The target is a DUF2635 domain-containing protein from Sphingomonadaceae.

Target sequence: MSKTRPAYIVRNFKDAGTEQRFSKGEVKPIAVGQFDDWKLAGLVREPNADELKAARLENSAEAKPA

Starting nanobody, numbered sequentially rather than by an antibody scheme: QVQLVESGGGLVRTGGSLRLSCAASGSISSIYIVKWYRQAPGLQREWIATIFGNGNRFYASSVEGRFTGSRENEETVYLYLNNLEPEDTAVYYCEVILGSNRRSYWGQGTQVTVSS

The predicted pose of the binder on its target:
Amino acid sequence: MSKTRPAYIVRNFKDAGTEQRFSKGEVKPIAVGQFDDWKLAGLVREPNADELKAARLENSAEAKPA
Amino acid sequence: QVQLVESGGGLVRTGGSLRLSCAASGSISSIYIVKWYRQAPGLQREWIATIFGNGNRFYASSVEGRFTGSRENEETVYLYLNNLEPEDTAVYYCEVILGSNRRSYWGQGTQVTVSS
Repeated sequence: MSKTRPAYIVRNFKDAGTEQRFSKGEVKPIAVGQFDDWKLAGLVREPNADELKAARLENSAEAKPA
Repeated sequence: QVQLVESGGGLVRTGGSLRLSCAASGSISSIYIVKWYRQAPGLQREWIATIFGNGNRFYASSVEGRFTGSRENEETVYLYLNNLEPEDTAVYYCEVILGSNRRSYWGQGTQVTVSS
């Protein structure tokens, strides 16, 4: 079972292995085992509370206005 | 007392290619992460690529598709620079992080000059 955690993308980059592109400012789930490596490489950091809240709203099946 | 030596820079024409290398000098265990940067005169140092010891590779959007990093052995990593443009003129640096101590080590840089 693979666990993920949210990561804040700190710069625009491409992962050559997956061909996935990442844009600065996104919050994306990444594998827990990768997080420390990507943070050390300067690609991600922990999102703050506001960033997490915004990301969870984007992940819901429907966005609902207040 | 780990030292890194970048090499492979030089003068090339627009559209040309170079291969930069980042090699350990002295006693060094396995490289964990190699990060490549460049700095043109008067500009801030720019991150351009990261190659992990396991072979995973990540590129800044400004160079993806043109620059390719590879790991040849535990002490040497290459950066292939293709389709060079004058805007790529800079001193290129590698930064190595060792798995044994998680410390950063830097080379002195290698000059790349791209002429029209």

All structures and binding effects here are computed, not measured, and may be mistaken.

The first design changes the binder's Ile33 to Gly in CDR1 and Phe58 to Leu in CDR2, and is predicted to bind more weakly than the starting nanobody. Ile33 rests against Leu40 on the target's helix, a contact that glycine cannot keep. Leu58 reaches the same target residues as the phenylalanine: Phe13, Asp15, Trp38 and Leu43. The binder's Phe52 meanwhile trades Ala41 for Trp38. The lost packing at 33 is the likelier cost, although the replacements are not tested apart. The starting nanobody remains the incumbent.

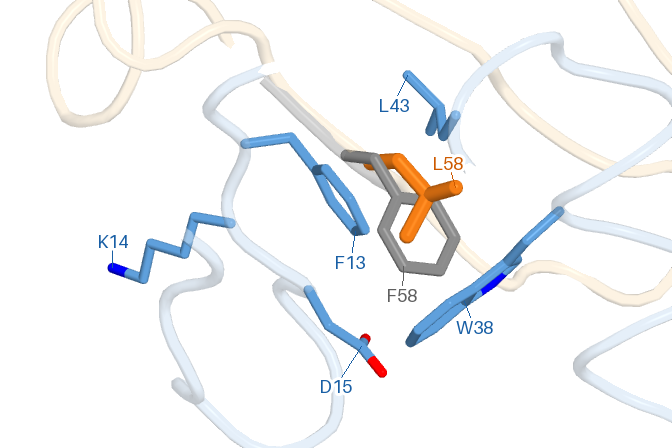
Phe58 to Leu beside Phe13, Asp15, Trp38 and Leu43, with the old side chain gray, the new one orange and target residues blue. Throughout, dashed lines are the polar contacts of just the one model drawn; only those that persist from model to model count as bonds in the text.

Changing Lys35 to Met in CDR1 and Phe58 to Val improves predicted binding. Lys35 donates a hydrogen bond to the backbone of the target's Leu40 and lies against Ala41, whereas methionine keeps only the packing. Avoiding a charge beside this nonpolar stretch of helix may be worth more than the bond. Val58 no longer reaches Trp38, which the binder's Phe52 now touches. Both replacements enter the incumbent.

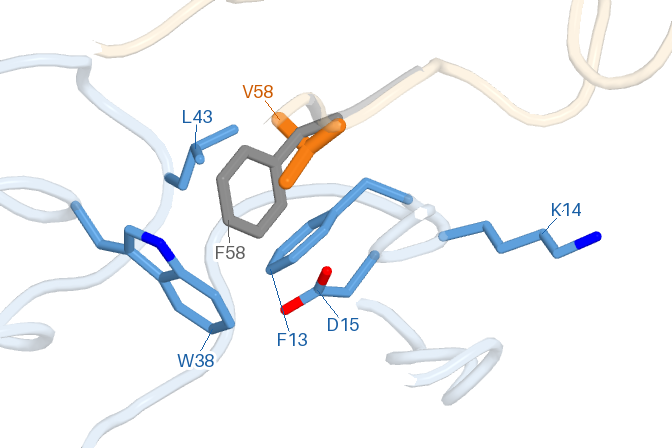
Phe58 to Val among the target's Phe13, Asp15, Trp38 and Leu43.

With Tyr32 to His in CDR1 and Val58 to Leu, predicted binding is essentially unchanged. Histidine preserves the tyrosine's hydrogen bond to the target's Asp37 but loses its packing on Asp37 and Leu40. The longer Leu58 regains Trp38, and the binder's Asn56 forms a hydrogen bond to that same tryptophan. A loss at one site may offset a gain at the other, and the incumbent stands.

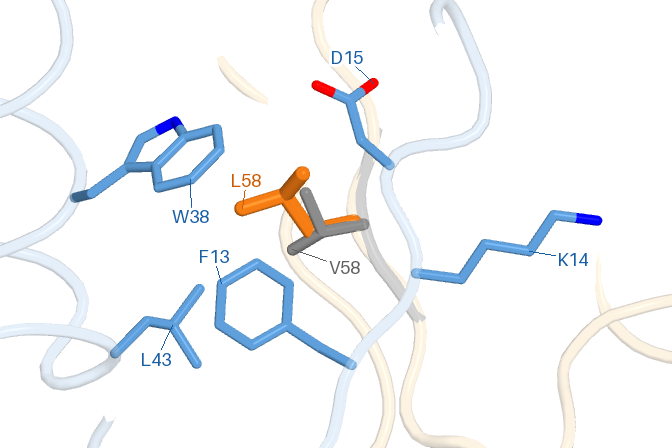
Val58 to Leu, with the target's Phe13, Asp15, Trp38 and Leu43.

A design carrying Phe52 to Ser and Tyr59 to Asp, both in CDR2, ranks lower. Phe52 spreads over the target's Asp37, Trp38, Ala41 and Leu43, while serine touches only Asp37. Asp59 keeps the main-chain hydrogen bond to the target's Lys14 but lacks the ring that covers Ala16. Neighboring binder residues pick up some contacts, though Val58 loses Leu43. Making both aromatic side chains small and polar probably sacrifices too much nonpolar surface, and neither replacement is kept.

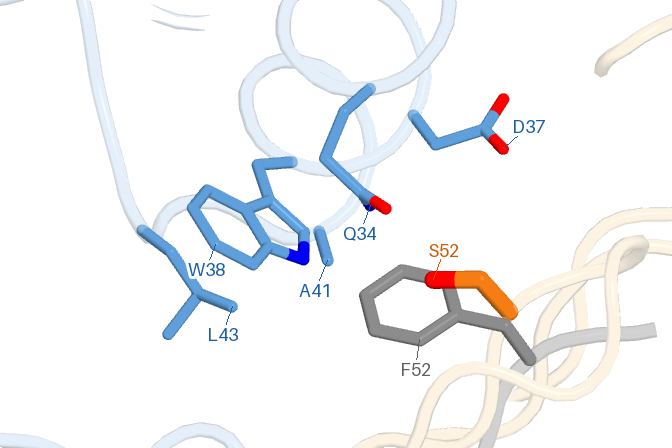
Phe52 to Ser near the target's Asp37, Trp38, Ala41 and Leu43.

Phe52 to Ile, together with Arg57 to Lys in CDR2, is expected to help. Like serine, isoleucine touches only the target's Asp37, but it remains hydrophobic, and this time Tyr59 is intact. Lys57 retains the main-chain hydrogen bond to Ala16. Around them, the binder's Ile33 gains Ala41, Val58 gains Lys14, and Asn56 bonds to Trp38. The smaller residue at 52 may let its neighbors settle closer, although the contacts do not show which replacement matters. This design becomes the incumbent.

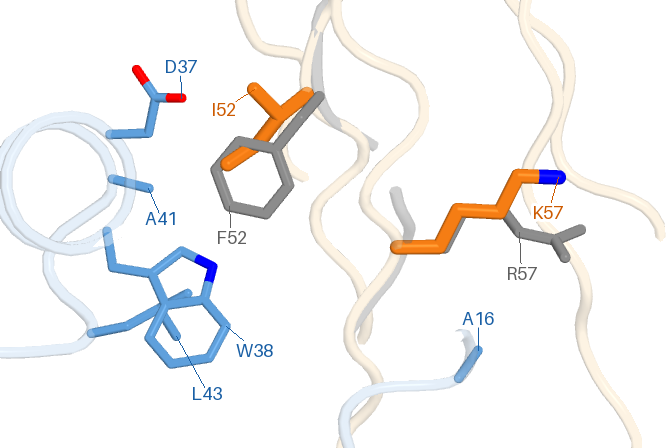
Phe52 to Ile and Arg57 to Lys, with the target's Ala16, Asp37, Trp38, Ala41 and Leu43.

The pairing of Ile33 to Phe with Lys57 to Ala is predicted to bind far more weakly. Phe33 adds the target's Asp37 to the isoleucine's contacts with Leu40 and Ala41, and Ala57 still bonds to Ala16 through its backbone. The only visible loss is the hydrogen bond from the binder's Asn56 to Trp38, which hardly explains so large a drop. Touching more of the target evidently does not guarantee a better fit, and the incumbent is retained.

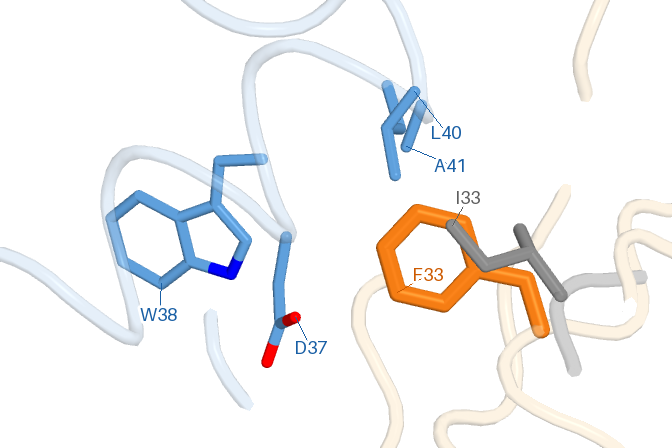
Ile33 to Phe against the target's Asp37, Trp38, Leu40 and Ala41.

When Met35 to Tyr is combined with Ile97 to Val in CDR3, predicted binding is sharply reduced. In the incumbent, Met35 meets the target's Ala41 and Ile97 meets Leu40, side by side on the helix. The variant cannot be placed on the target with confidence, so its contacts are unknown. A rigid ring may crowd the site that flexible methionine fits, and valine may fall short of Leu40. Both are discarded.

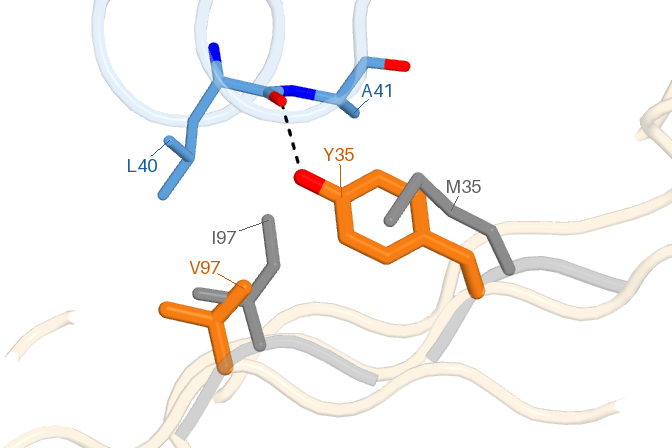
Met35 to Tyr and Ile97 to Val beside the target's Leu40 and Ala41.

Asn56 to Arg and Lys57 to Met, adjacent in CDR2, give a design that ranks much lower. The compact amide of Asn56 hydrogen-bonds to both Asp15 and Trp38 of the target, linking its strand and helix. Arginine forms a salt bridge with Asp15 but gives up Trp38. Met57 keeps the backbone bond to Ala16, and the binder's Tyr32 regains Leu40. The salt bridge seems a poor substitute for the asparagine's bonds, though the loss of Lys57 may also count. The incumbent is unchanged.

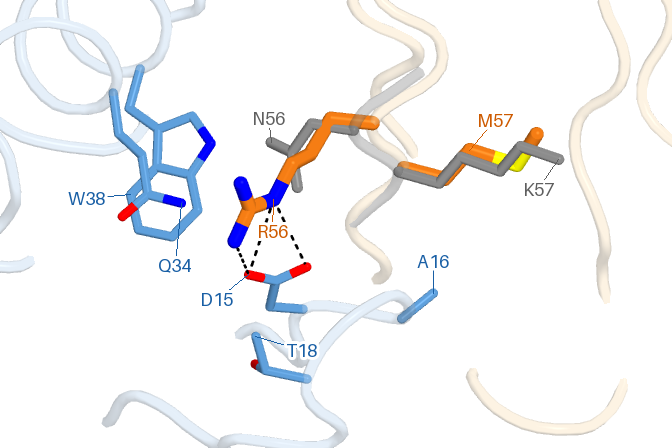
Asn56 to Arg and Lys57 to Met near the target's Asp15, Ala16 and Trp38.

Replacing Tyr32 with Ser and Asn56 with Lys is expected to hurt badly. No reliable binding geometry emerges, so only the former contacts offer clues. Serine is probably too short to reproduce the tyrosine's hydrogen bond and packing with the target's Asp37. Lysine, like arginine, is long and positive, and is unlikely to fit between Asp15 and Trp38 as asparagine does. Neither is carried forward.

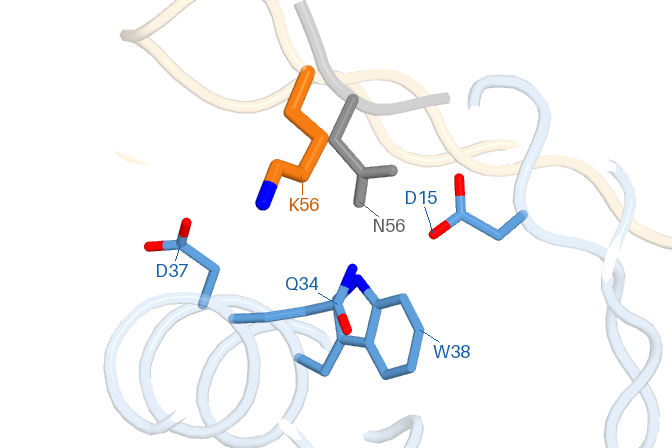
Asn56 to Lys, with the target's Asp15, Gln34, Asp37 and Trp38.

The design with Val58 to Asp and Tyr59 to Leu is predicted to bind much more weakly. Its position on the target is also uncertain. In the incumbent's arrangement, Asp58 would put a carboxylate among the target's Phe13, Trp38 and Leu43 and next to the like charge of Asp15, plausibly a heavy penalty. Leu59 also removes the ring that lies on Ala16. The incumbent holds.

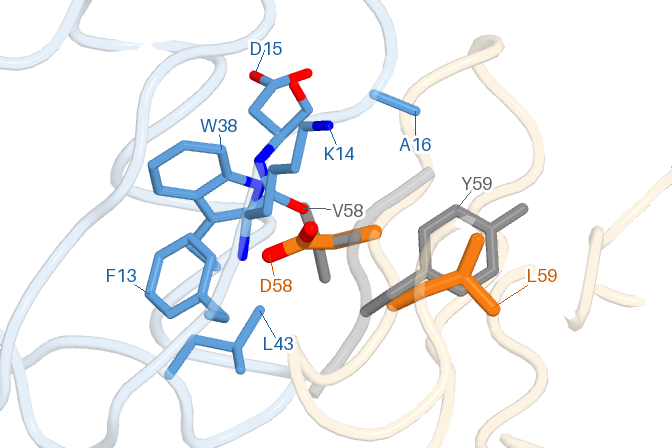
Val58 to Asp and Tyr59 to Leu, laid onto the earlier design's pose beside the target's Phe13, Lys14, Asp15, Ala16, Trp38 and Leu43.

Predicted binding is reduced by Lys57 to Tyr with Tyr59 to Val. The main-chain bonds to the target's Ala16 and Lys14 survive, and Tyr57 takes over the packing on Ala16 that Val59 loses. Elsewhere, the binder's Asn56 gives up Trp38 and bonds to the backbone of Gly17, Tyr32 shifts its packing from Asp37 to Leu40, and Ile33 reaches Asp37. Moving the ring along CDR2 apparently does not reproduce the original fit, and the pair is dropped.

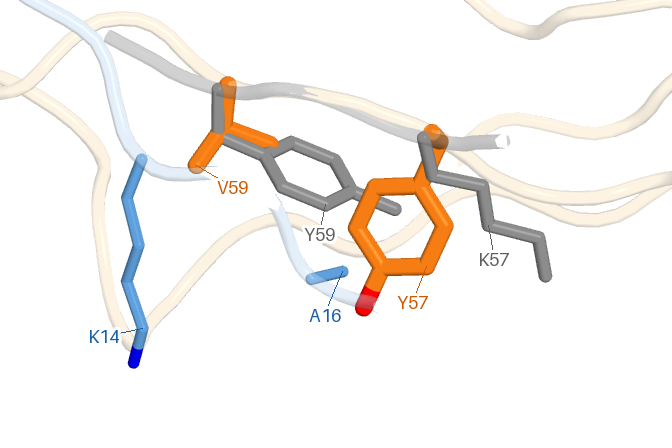
Lys57 to Tyr and Tyr59 to Val along the target's Lys14 and Ala16.

Val34 to Thr in CDR1, paired with Val58 to Leu, is predicted to bind more tightly. Neither residue at 34 makes a lasting contact with the target, so any effect there is presumably indirect. Leu58 keeps Phe13, Asp15, Trp38 and Leu43 while releasing Lys14, and the binder's Ile33 loses Ala41. Leucine may fill the hydrophobic patch more snugly, but the contact changes alone do not explain the gain. Both replacements join the incumbent.

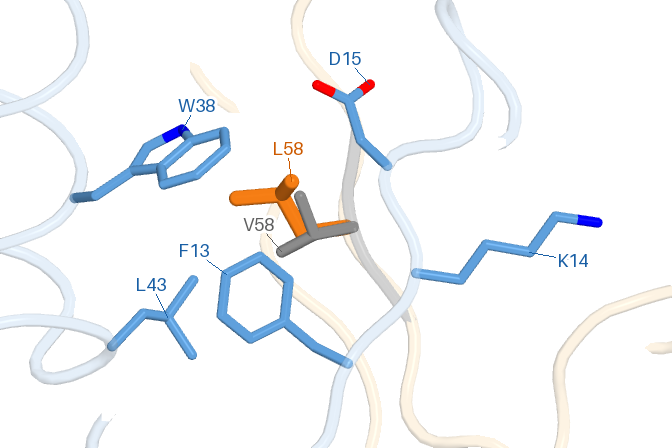
Val58 to Leu facing the target's Phe13, Lys14, Asp15, Trp38 and Leu43.

A design with Ile33 to Arg and Leu58 to Glu ranks far lower. It yields no dependable model of the complex. Ile33 normally lies on the target's Asp37 and Leu40, and Leu58 on the patch around Phe13, so each replacement brings a charge to a site of nonpolar packing. The result agrees with the earlier aspartate at 58, though both acids come with a second change. The incumbent stays.

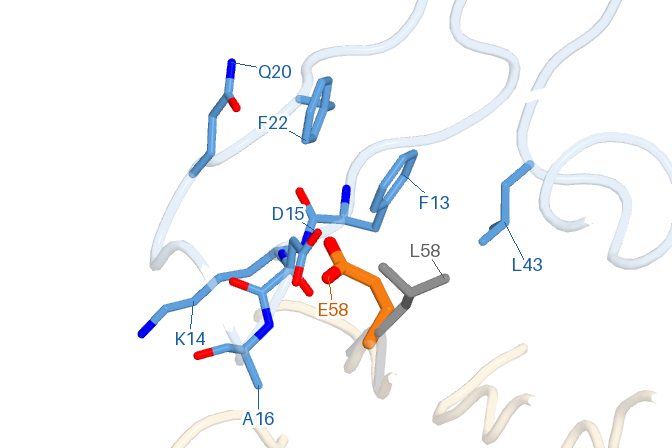
Leu58 to Glu, laid onto the earlier design's pose near the target's Phe13, Lys14, Asp15 and Leu43.

Tyr59 to Ala, along with Arg102 to Asn in CDR3, is expected to hurt. Alanine maintains the backbone bond to the target's Lys14 but leaves Ala16 uncovered. Arg102 packs against Leu40, probably through its long aliphatic stem, whereas asparagine only grazes it. Either loss of packing could account for the decline, and neither replacement is adopted.

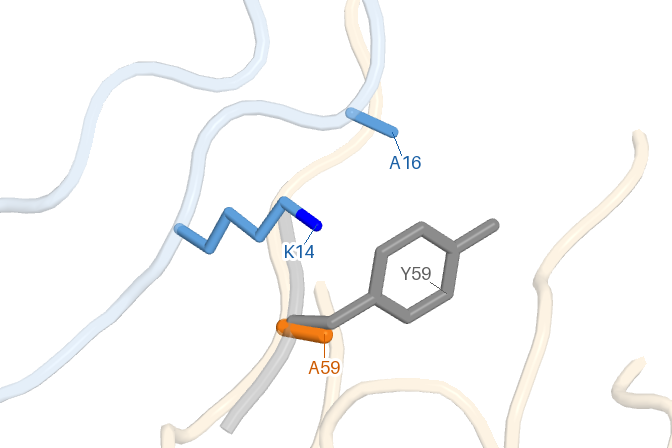
Tyr59 to Ala next to the target's Lys14 and Ala16.

Returning Met35 to Lys while changing Leu58 to Met reduces predicted binding. Lys35 recovers its hydrogen bond to the backbone of the target's Leu40 and still touches Ala41. Met58 holds Phe13, Trp38 and Leu43 but loses Asp15. For a second time the design with methionine at 35 is ahead of the one with lysine, suggesting that the bond does not repay the cost of burying a charge, although position 58 changes in both comparisons. The incumbent is kept.

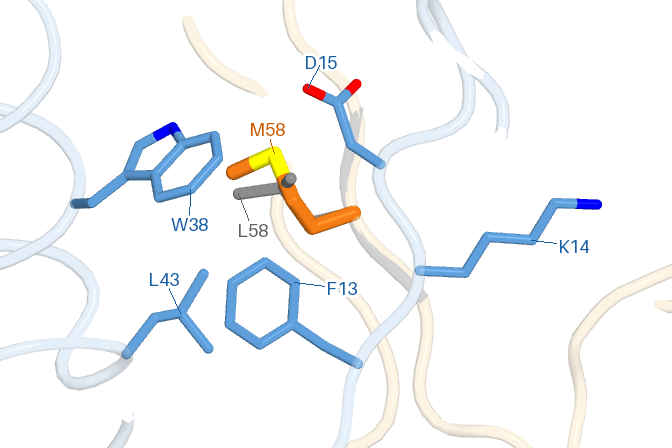
Leu58 to Met among the target's Phe13, Asp15, Trp38 and Leu43.

With Tyr32 to Asn and Ile97 to Arg, the design ranks lower. The shorter Asn32 loses both the hydrogen bond and the packing with the target's Asp37. Arg97 still lies on Leu40 and adds a hydrogen bond to its backbone, while the binder's Thr50 gains Ala41. These additions apparently fail to offset the missing tyrosine, or the new charge carries its own cost. The pair is set aside.

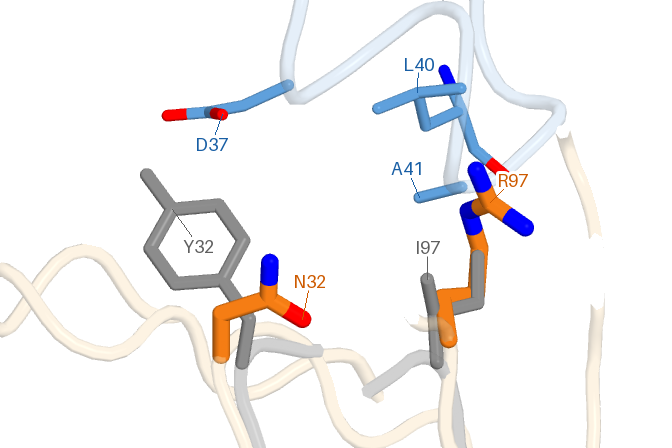
Ile97 to Arg and Tyr32 to Asn by the target's Asp37, Leu40 and Ala41.

The best design overall is therefore the incumbent bearing Val34 to Thr, Lys35 to Met, Phe52 to Ile, Arg57 to Lys and Phe58 to Leu. It is predicted to bind far more tightly than the starting nanobody, and its interface is modelled with confidence.

Final sequence: QVQLVESGGGLVRTGGSLRLSCAASGSISSIYITMWYRQAPGLQREWIATIIGNGNKLYASSVEGRFTGSRENEETVYLYLNNLEPEDTAVYYCEVILGSNRRSYWGQGTQVTVSS

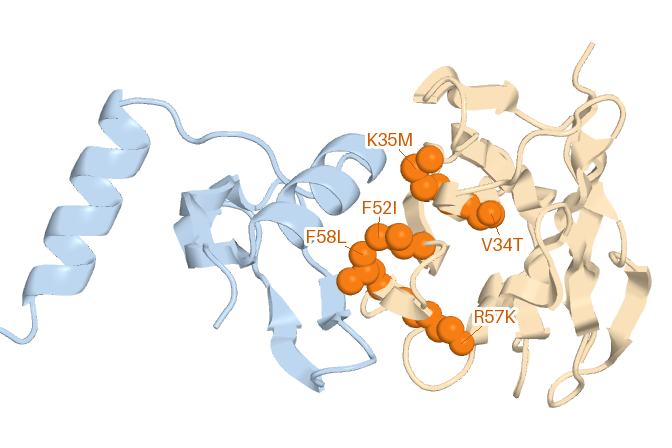
The final complex, with the target pale blue, the binder pale orange and side chains that differ from the start as orange spheres.

The predictions favor a binder that covers the target's helix with mostly nonpolar side chains: Ile33, Ile97 and Arg102 on Leu40, Met35 on Ala41, and Ile52 on Asp37, to which Tyr32 adds a hydrogen bond. Position 58 does best with a medium-sized aliphatic residue such as leucine against the target's Phe13, Trp38 and Leu43. The binder's Asn56 bridges Asp15 and Trp38, while the backbones of Lys57 and Tyr59 pair with Ala16 and Lys14. Every design that replaces Tyr59 ranks lower, suggesting that its ring matters too. Two framework residues, never varied, complete the interface: Trp47 lies on the target's Arg11, Phe13 and Leu43, and Glu64 forms salt bridges with Lys14 and Arg21.

The predictions disfavor acids at binder position 58, long cations at 56, small polar residues at 32, lysine or tyrosine at 35, and glycine, phenylalanine or arginine at 33. Because every replacement comes paired with another, these preferences are inferences. Together they point to well-sized hydrophobic side chains and a few precisely placed polar groups, with little reward for extra bulk or charge.